# Antibody substitutions against an Xcc1710-like protein

The target is an Xcc1710-like domain-containing protein from Xanthomonadales.

Target sequence (residues cited without a prefix): MQLMWQPDESPRAITGVDGQRVRMGATWQTRSFWVDARRTQPWTPARLEDIDESALSELLDAGPEVILLGTGPRARLLAPALQAGILRRGCGIECMDNAAAARTYNVLLGEGRAVLAAFLIDAD

Starting antibody Fv (heavy chain H: and light chain L:, each numbered sequentially): VH: EVQLVESGGGLVQPGGSLRLSCAASGFTLSSYPIHWVRQAPGKGLEWVAYINPSSGYTSYADSVKGRFTISADTSKNTAYLQMNSLRAEDTAVYYCARNSSRFSIGIYFDYWGQGTLVTVSS VL: DIQMTQSPSSLSASVGDRVTITCRASQSIEPFLAWYQQKPGKAPKLLIYSASTLQSGVPSRFSGSGSGTDFTLTISSLQPEDFATYYCQQTLRIRSTFGQGTKVEIK

Predicted structure:
Amino acid sequence: MQLMWQPDESPRAITGVDGQRVRMGATWQTRSFWVDARRTQPWTPARLEDIDESALSELLDAGPEVILLGTGPRARLLAPALQAGILRRGCGIECMDNAAAARTYNVLLGEGRAVLAAFLIDAD
Amino acid sequence: EVQLVESGGGLVQPGGSLRLSCAASGFTLSSYPIHWVRQAPGKGLEWVAYINPSSGYTSYADSVKGRFTISADTSKNTAYLQMNSLRAEDTAVYYCARNSSRFSIGIYFDYWGQGTLVTVSS
Amino acid sequence: DIQMTQSPSSLSASVGDRVTITCRASQSIEPFLAWYQQKPGKAPKLLIYSASTLQSGVPSRFSGSGSGTDFTLTISSLQPEDFATYYCQQTLRIRSTFGQGTKVEIK
């Protein structure tokens, strides 16, 4: 039931997650994307293994204090070297499954945190 | 060497006011938000207020909203809790607590002061 | 608000015992949970954050586990200095909420 994690009133709130998709507003996203308080953008990596420094620099350039990385239907860890690089640029990052990332993002957004969520969606 | 020292507690009549101070050392307030957490005698912990000095964002428990104001003076590395319209149920030990870094997602309190007692009684 | 229900409210144990304290959140908060120890007349002390990560300086006999809404603090072999009150806290929201506390007493 979508009511379990109804978003705040922000137009960038996440409104649903199923195993392969993440819903923003009324639209299901079927490819990887990232979102913050200002915008939604396509994101190139489909899988955790596809994430490189260029993909992470795109997220960091948006200026978040914290990045939530949704790693798909199950939580997986980003390579420690990549995590360390993000921290050295003055940004926190946490990896979790997409449902957890969506719930956490909505909470942080509603409390005025400078949060960016990036969701991996493997469309096959 | 991280320390938080509360002061300003005391006895006050209902309807009165007090201002609590939380002097921080070993870190800068601009890097770590500050909370006030209180504990009534023999009771558990109750969160009261939050300030992020870097952004100016504040938040309050419903039980104190409109009566308490949290603030920070980064030049003095000190946070304050102005408590107005005090009630008997505000009687507690008041702790200031350091939030995990603003770059941390989780909101946990790694350092606490020793507390200052506020007693609201006729 | 995210309600935290802690159990038991108190327990009696002997030095060397394995002690388990549970905490349930009213909604999924994994891994956003912390555990604190508080001795009489003193401020709480952080033991565990992110559900299972030990704070620096905390003895390894303390461990945390859990998922979703259900979390556990374990003391594998209780020591004399461990007789205290323990609190869980949800660390997801700025508006923090704590469990009611578990007092661990000497048997």
């Amino acid at each position: 039931m979508q009511l379990m994690w109804q978003p705040d009133e922000s137009p960038r709130a996440i409104t649903g997650v199923d195993g392969q998709r993440v819903r923003m507003g009324a639209t299901w996203q079927t490819r990887s994307f990232w979102v913050d308080a200002r915008r939604t953008q396509p994101w190139t990596p489909a899988r955790l293994e596809d994430i490189d420094e260029s993909a992470l620099s795109e997220l960091l350039d948006a200026g978040p204090e914290v990045i939530l990385l949704g790693t798909g239907p199950r939580a997986r860890l980003l390579a420690p070297a990549l995590q360390a690089g993000i921290l050295r640029r003055g940004c926190g990052i946490e990896c979790m499954d997409n449902a957890a990332a969506a719930r956490t993002y909505n909470v942080l957004l509603g409390e005025g945190r400078a949060v960016l969520a990036a969701f991996l969606i493997d469309a096959d | 060497e991280v320390q938080l020292v509360e002061s300003g507690g005391g006895l006050v009549q209902p309807g009165g006011s007090l201002r609590l101070s939380c002097a921080a050392s070993g870190f800068t307030l601009s890097s770590y938000p500050i909370h006030w957490v209180r504990q009534a005698p023999g009771k558990g912990l109750e969160w009261v207020a939050y300030i992020n000095p870097s952004s100016g964002y504040t938040s309050y428990a419903d039980s104190v909203k409109g009566r308490f104001t949290i603030s920070a003076d980064t030049s003095k590395n000190t946070a304050y809790l102005q408590m107005n319209s005090l009630r008997a149920e505000d009687t507690a030990v008041y702790y200031c607590a350091r939030n995990s870094s603003r770059f941390s997602i989780g909101i946990y309190f790694d350092y606490w002061g020793q507390g200052t007692l506020v007693t609201v009684s006729s | 608000d995210i309600q935290m229900t802690q159990s038991p409210s108190s327990l009696s144990a002997s030095v060397g015992d394995r002690v388990t304290i549970t905490c349930r959140a009213s909604q999924s908060i994994e891994p956003f949970l912390a555990w604190y120890q508080q001795k009489p007349g003193k401020a709480p002390k952080l033991l565990i954050y992110s559900a299972s990560t030990l704070q620096s300086g905390v003895p390894s006999r303390f461990s945390g586990s859990g998922s979703g809404t259900d979390f556990t603090l374990t003391i594998s072999s209780l020591q004399p200095e461990d007789f205290a009150t323990y609190y869980c806290q949800q660390t997801l929201r700025i508006r923090s909420t704590f469990g009611q506390g578990t007092k661990v007493e000497i048997k």

Every structure and outcome here reflects a model's prediction of the interface, not a laboratory measurement.

## Design 1

Q: In the starting antibody, H:Y57 rests against the target's E111, and H:F103 against E65, G90 and C91. What does H:Y57D + H:F103H do?

A: It scores about level with the start, which remains the current lead. H:D57 makes no lasting contact, while H:H103 stays against G90 and C91 and hydrogen-bonds to the backbones of E65 and G90. The new bonds may offset the lost packing.

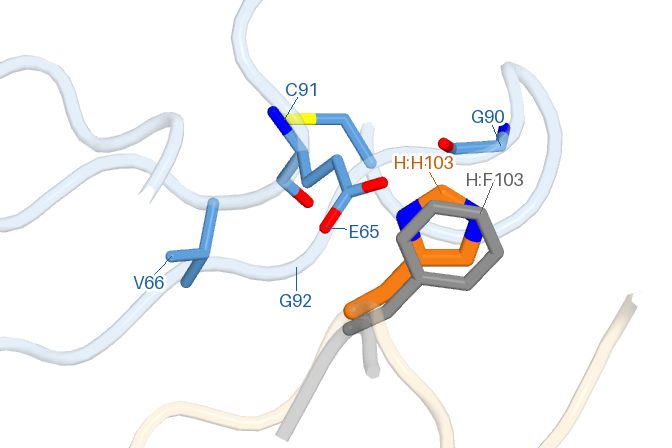
H:F103H near E65, G90 and C91, with the old side chain gray, the new one orange and target residues blue. The close-ups each come from a single predicted structure, whose polar contacts are dashed; the description keeps to bonds found in a majority of the models.

## Design 2

Q: H:F103 contacts E65, G90 and C91, while L:R95 in CDR-L3 only grazes E111. How does H:F103M + L:R95S compare?

A: The calculation has no real preference, so the lead stands. H:M103 keeps G90 and C91, and L:S95 has no steady partner. Flexible, nonpolar methionine seems able to cover much the same patch as the ring.

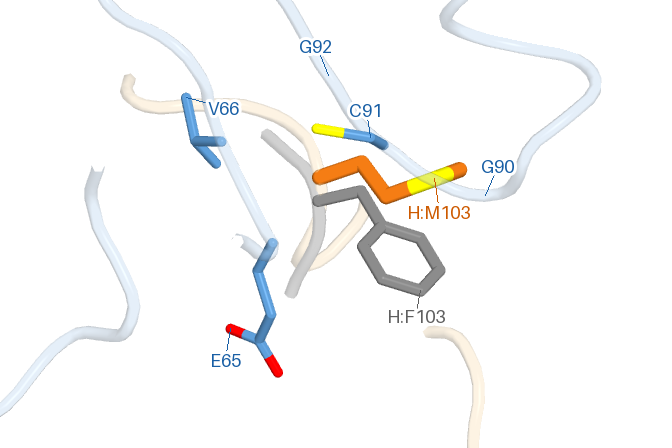
H:F103M beside target residues E65, G90 and C91.

## Design 3

Q: L:S28 in CDR-L1 brushes R103, and L:L92 in CDR-L3 lies against the helical residues T104 and V107. What follows from L:S28Q + L:L92D?

A: This design is expected to be a far weaker binder and is dropped. No reliable pose emerges. Putting a charge against nonpolar V107 is plausibly costly, though neither substitution is tested alone.

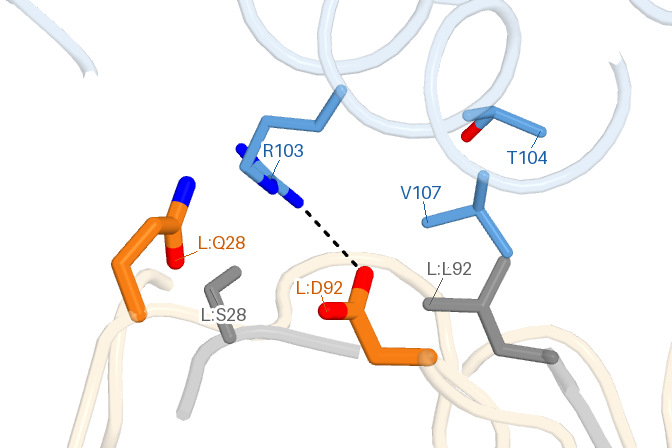
L:S28Q + L:L92D with target residues R103, T104 and V107.

## Design 4

Q: H:I105 in CDR-H3 sits on the strand residues V66, L68 and E94. L:I94 touches E111 and makes a backbone hydrogen bond to it. How does H:I105Y + L:I94N fare?

A: It scores far below the current lead and is discarded. The model cannot place the antibody with confidence. Either tyrosine's bulk or asparagine's polarity could be responsible.

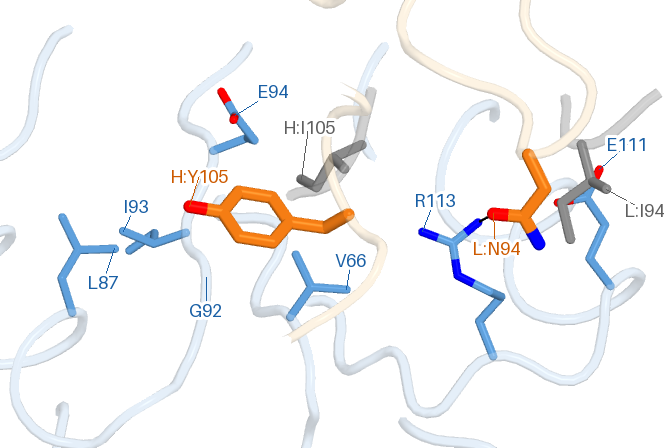
H:I105Y + L:I94N with target residues V66, E94, E111 and R113.

## Design 5

Q: What happens with H:I105Y alone, replacing the isoleucine that contacts V66, L68 and E94?

A: The calculation strongly disfavors it, again without a dependable pose, and the lead is unchanged. This substitution suffices for a large loss, probably because a long aromatic side chain with a hydroxyl fits poorly on this partly aliphatic patch. The effect of L:I94N remains unknown.

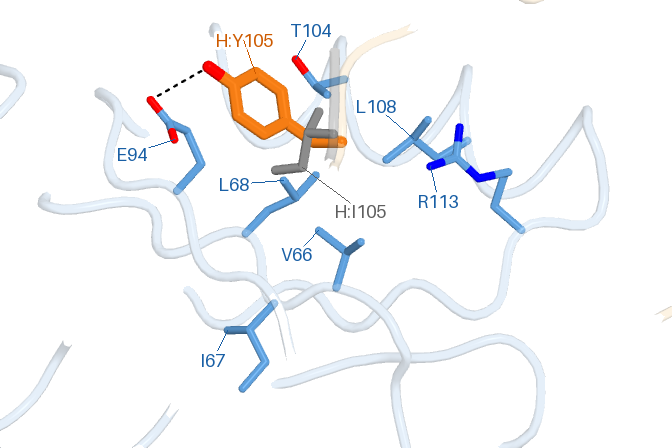
H:I105Y among target residues V66, L68, E94 and L108.

## Design 6

Q: L:R93 in CDR-L3 leans on V107. What is the effect of L:R93Q?

A: It outperforms the start in silico and becomes the current lead. L:Q93 lies against E111 instead. Elsewhere, H:Y57 gains a hydrogen bond to the E111 backbone, L:R95 gains a backbone hydrogen bond to E111, and L:I94 reaches R113. The shorter, neutral side chain may let its neighbors settle against this target loop.

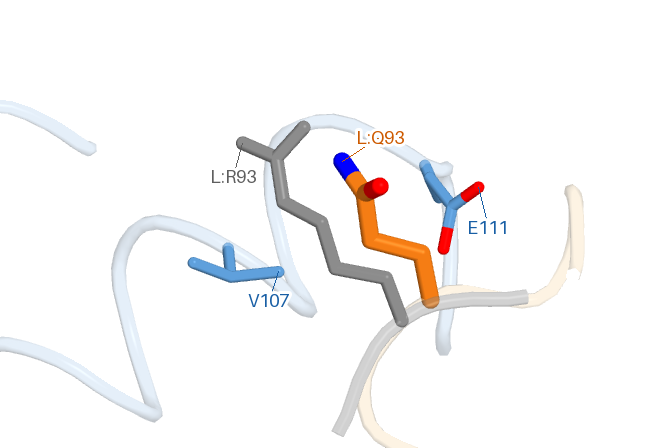
L:R93Q beside target residues V107 and E111.

## Design 7

Q: L:I94 now touches E111 and R113, with a backbone hydrogen bond to E111. Does the isomer swap L:I94L matter?

A: By the model, this design is less likely to bind, so isoleucine stays. L:L94 keeps its E111 contacts but loses R113, and the hydrogen bonds from H:Y57 and L:R95 to E111 disappear. Isoleucine's branching close to the backbone may help support that network.

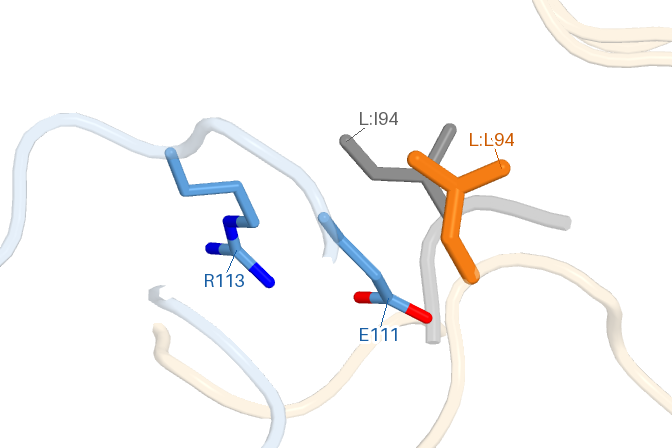
L:I94L beside target residues E111 and R113.

## Design 8

Q: H:Y57 in CDR-H2 contacts E111 and G112 and hydrogen-bonds to the E111 backbone. H:I107 in CDR-H3 just skims R113. What comes of H:Y57G + H:I107Y?

A: The pair roughly ties the current lead in silico and is not kept. H:G57 has no stable contact, while H:Y107 meets L108 and E111 and hydrogen-bonds to the latter. H:R102 gains a backbone hydrogen bond to R113 as H:I105 loses one. L:I94 leaves R113, and L:R95 loses its bond to E111. Gains and losses appear to cancel.

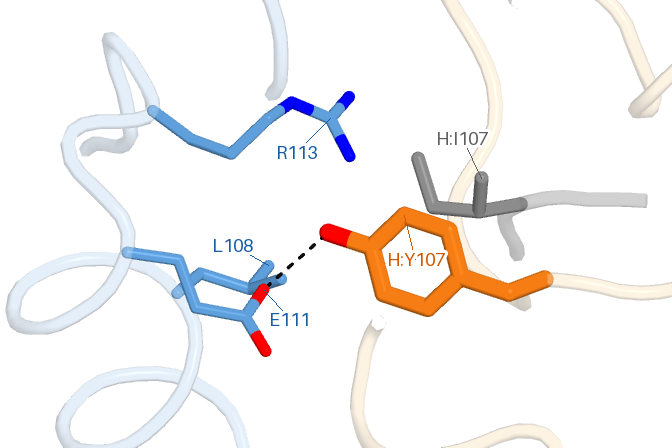
H:I107Y with target residues L108, E111 and R113.

## Design 9

Q: H:S104 and H:I105 both make backbone hydrogen bonds to R113, and H:I105 also rests on V66, L68, E94 and L108. How does H:S104K + H:I105L compare?

A: It is expected to be a stronger binder and takes over as the current lead. The bonds to R113 persist, while H:L105 trades L68 for V115 and adds a backbone hydrogen bond to E94. H:I107 now presses on R113, and the H:Y57 hydrogen bond moves from the backbone of E111 to that of G112. Leucine may suit the aliphatic patch better, but its contribution cannot be separated from lysine's.

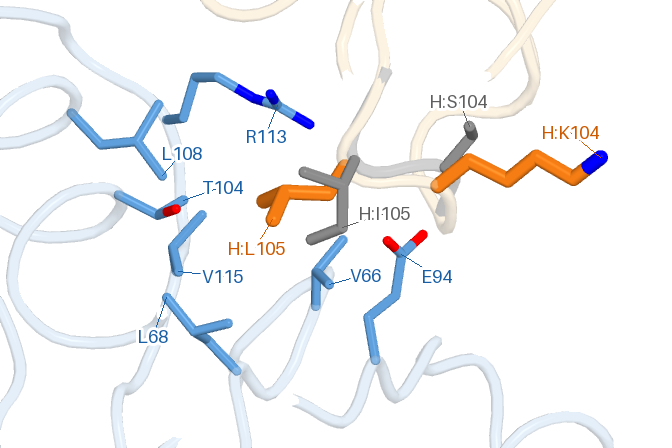
H:S104K + H:I105L among target residues V66, E94, L108, R113 and V115.

## Design 10

Q: H:N52 in CDR-H2 hydrogen-bonds to E65, and H:K104 has a backbone hydrogen bond to R113. What does H:N52Y + H:K104R do?

A: It underperforms heavily in silico, and the current lead stays. With no trustworthy pose, the cause is uncertain. Tyrosine might crowd E65, or arginine's broad charged group might not fit where lysine does.

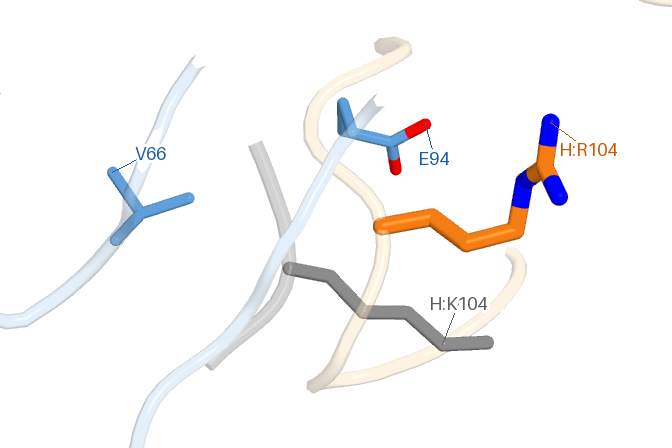
H:K104R near target residues V66 and E94.

## Design 11

Q: H:Y57 lies on G112 and hydrogen-bonds to its backbone, while L:L92 contacts V107 and L108. How does H:Y57E + L:L92F fare?

A: The model finds it far less likely to bind, and it is set aside. The predicted placement is unreliable. Glutamate could be repelled by nearby E111, and phenylalanine could be too bulky against the helix.

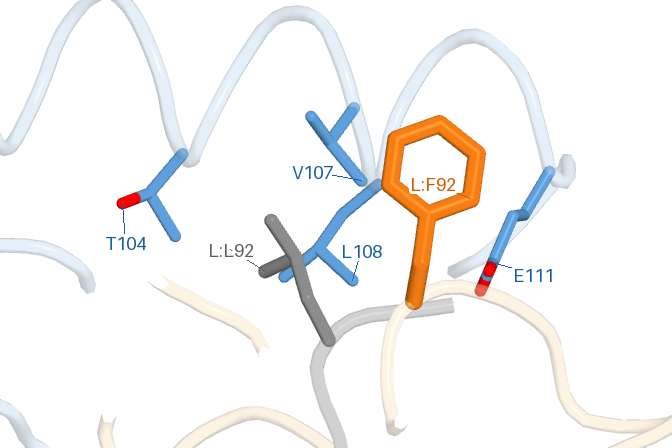
L:L92F with target residues T104, V107 and L108.

## Design 12

Q: L:P31 in CDR-L1 has no consistent target contact, and L:Q93 touches V107 and E111. What results from L:P31Y + L:Q93R?

A: The calculation favors this pair, making it the current lead. L:Y31 lies against E94 and M96 and hydrogen-bonds to E94. L:R93 keeps V107 and E111, adding a hydrogen bond to the V107 backbone and a salt bridge with E111. L:E30 gains contact with A100 and a salt bridge with R103, L:F32 shifts from T104 to E94, and H:L105 loses its backbone bond to E94.

Tyrosine plausibly extends the interface across the strand. Since glutamine scores above arginine in design 6, the value of L:R93 may depend on its surroundings, and neither substitution can take sole credit.

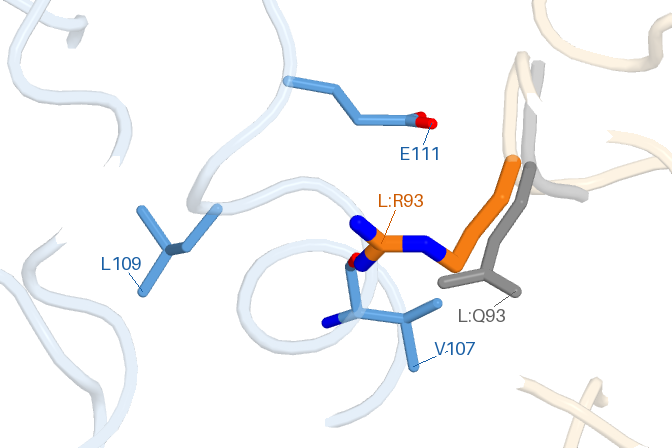
L:Q93R beside target residues V107, L109 and E111.

## Design 13

Q: H:S54 in CDR-H2 makes only glancing contact with E65. What does H:S54I change?

A: Predicted binding is about the same, and serine is retained. H:I54 finds no regular partner, suggesting that this position lies at the fringe of the interface.

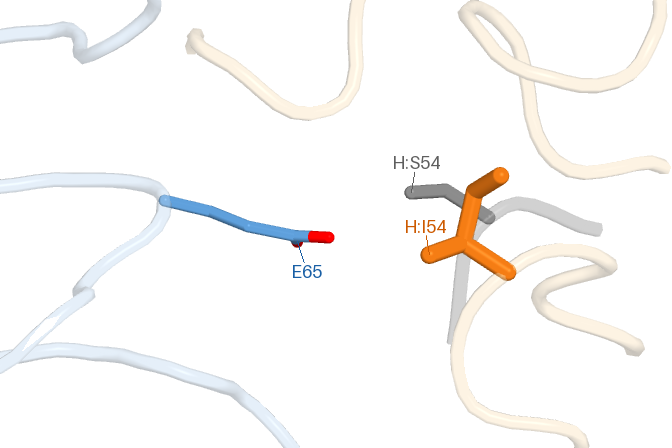
H:S54I near target residue E65.

## Design 14

Q: L:E30 touches A100 and forms a salt bridge with R103. L:I94 contacts E111 and R113, with a backbone hydrogen bond to E111. How does L:E30F + L:I94Y compare?

A: It scores far below the current lead and is not carried forward. L:F30 rests on M96 and A100 but cannot form the salt bridge. L:Y94 keeps the old contacts and adds a hydrogen bond to R113, and H:L105 gains contact with L108. However, L:Y31 and L:F32 stop packing against E94, and H:Y57 loses its bond to G112. The lost charge pair and disturbed neighbors may outweigh the additions.

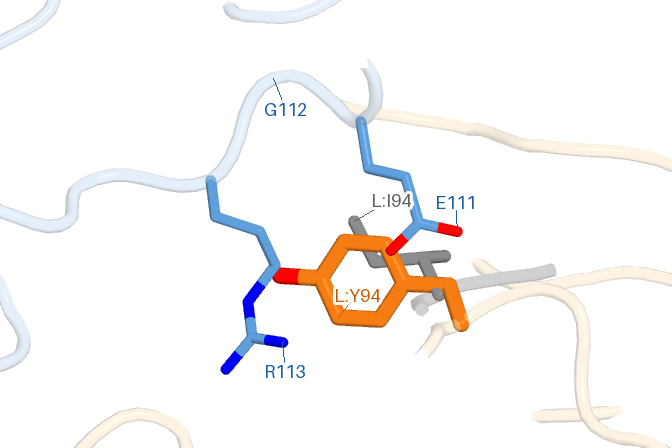
L:I94Y with target residues E111, G112 and R113.

## Design 15

Q: H:Y57 touches G112 and hydrogen-bonds to its backbone, while H:I107 leans on R113. What is the effect of H:Y57D + H:I107V?

A: It is expected to be a weaker binder, so the lead holds. The shorter side chains scarcely reach G112 and R113, while L:F32 loses E94 and L:L92 loses T104. Reduced packing is a likely cause, though H:Y57D also appears in the neutral design 1 and cannot be blamed alone.

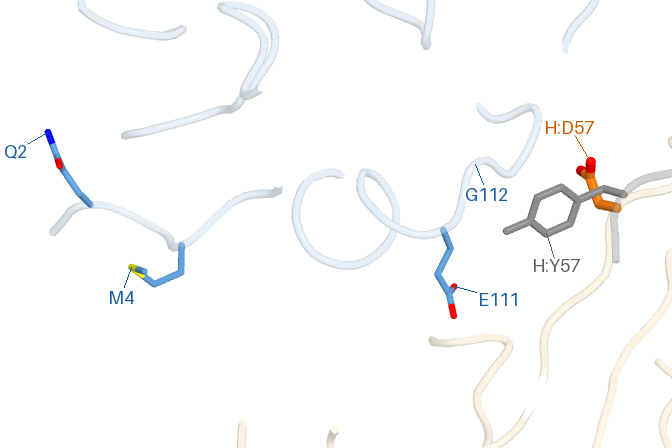
H:Y57D near target residues Q2, M4, E111 and G112.

## The final design and what the target wants

Design 12 is the best overall and scores far above the start. It carries H:S104K + H:I105L + L:P31Y, with L:R93 back to its original identity.

Final sequence: VH: EVQLVESGGGLVQPGGSLRLSCAASGFTLSSYPIHWVRQAPGKGLEWVAYINPSSGYTSYADSVKGRFTISADTSKNTAYLQMNSLRAEDTAVYYCARNSSRFKLGIYFDYWGQGTLVTVSS VL: DIQMTQSPSSLSASVGDRVTITCRASQSIEYFLAWYQQKPGKAPKLLIYSASTLQSGVPSRFSGSGSGTDFTLTISSLQPEDFATYYCQQTLRIRSTFGQGTKVEIK

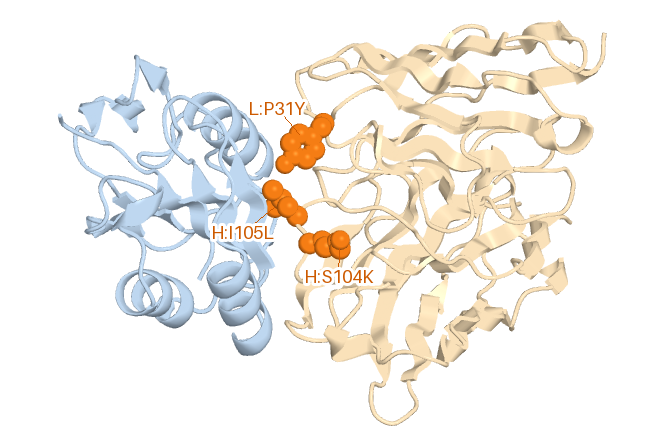
The final complex, with the target pale blue, the binder pale orange and side chains that differ from the start as orange spheres.

The final interface is confidently modelled. In CDR-H3, the predictions favor aliphatic H:L105 against V66, E94 and V115, paired with H:K104, both making backbone hydrogen bonds to R113. H:I107 packs against that same arginine. E65 takes a salt bridge from H:R102 and a hydrogen bond from H:N52. H:F103 covers E65, L87, G90 and C91, although histidine and methionine appear tolerated there in the pairs tried.

On the light chain, they favor acidic L:E30 opposite R103, aromatic L:Y31 and L:F32 over E94 and M96, and aliphatic L:L92 along T104, V107 and L108. The loop from E111 to R113 is held by branched L:I94, a backbone bond from L:R95, the ring of H:Y57 and a long polar residue at L:93, either arginine or glutamine depending on context.

The predictions argue most directly against tyrosine at H:105 and, less sharply, leucine at L:94. Paired substitutions also suggest caution about placing an acid or a ring at L:92, removing the charge at L:30, enlarging H:N52 and H:K104 together, or shortening H:Y57 and H:I107 together.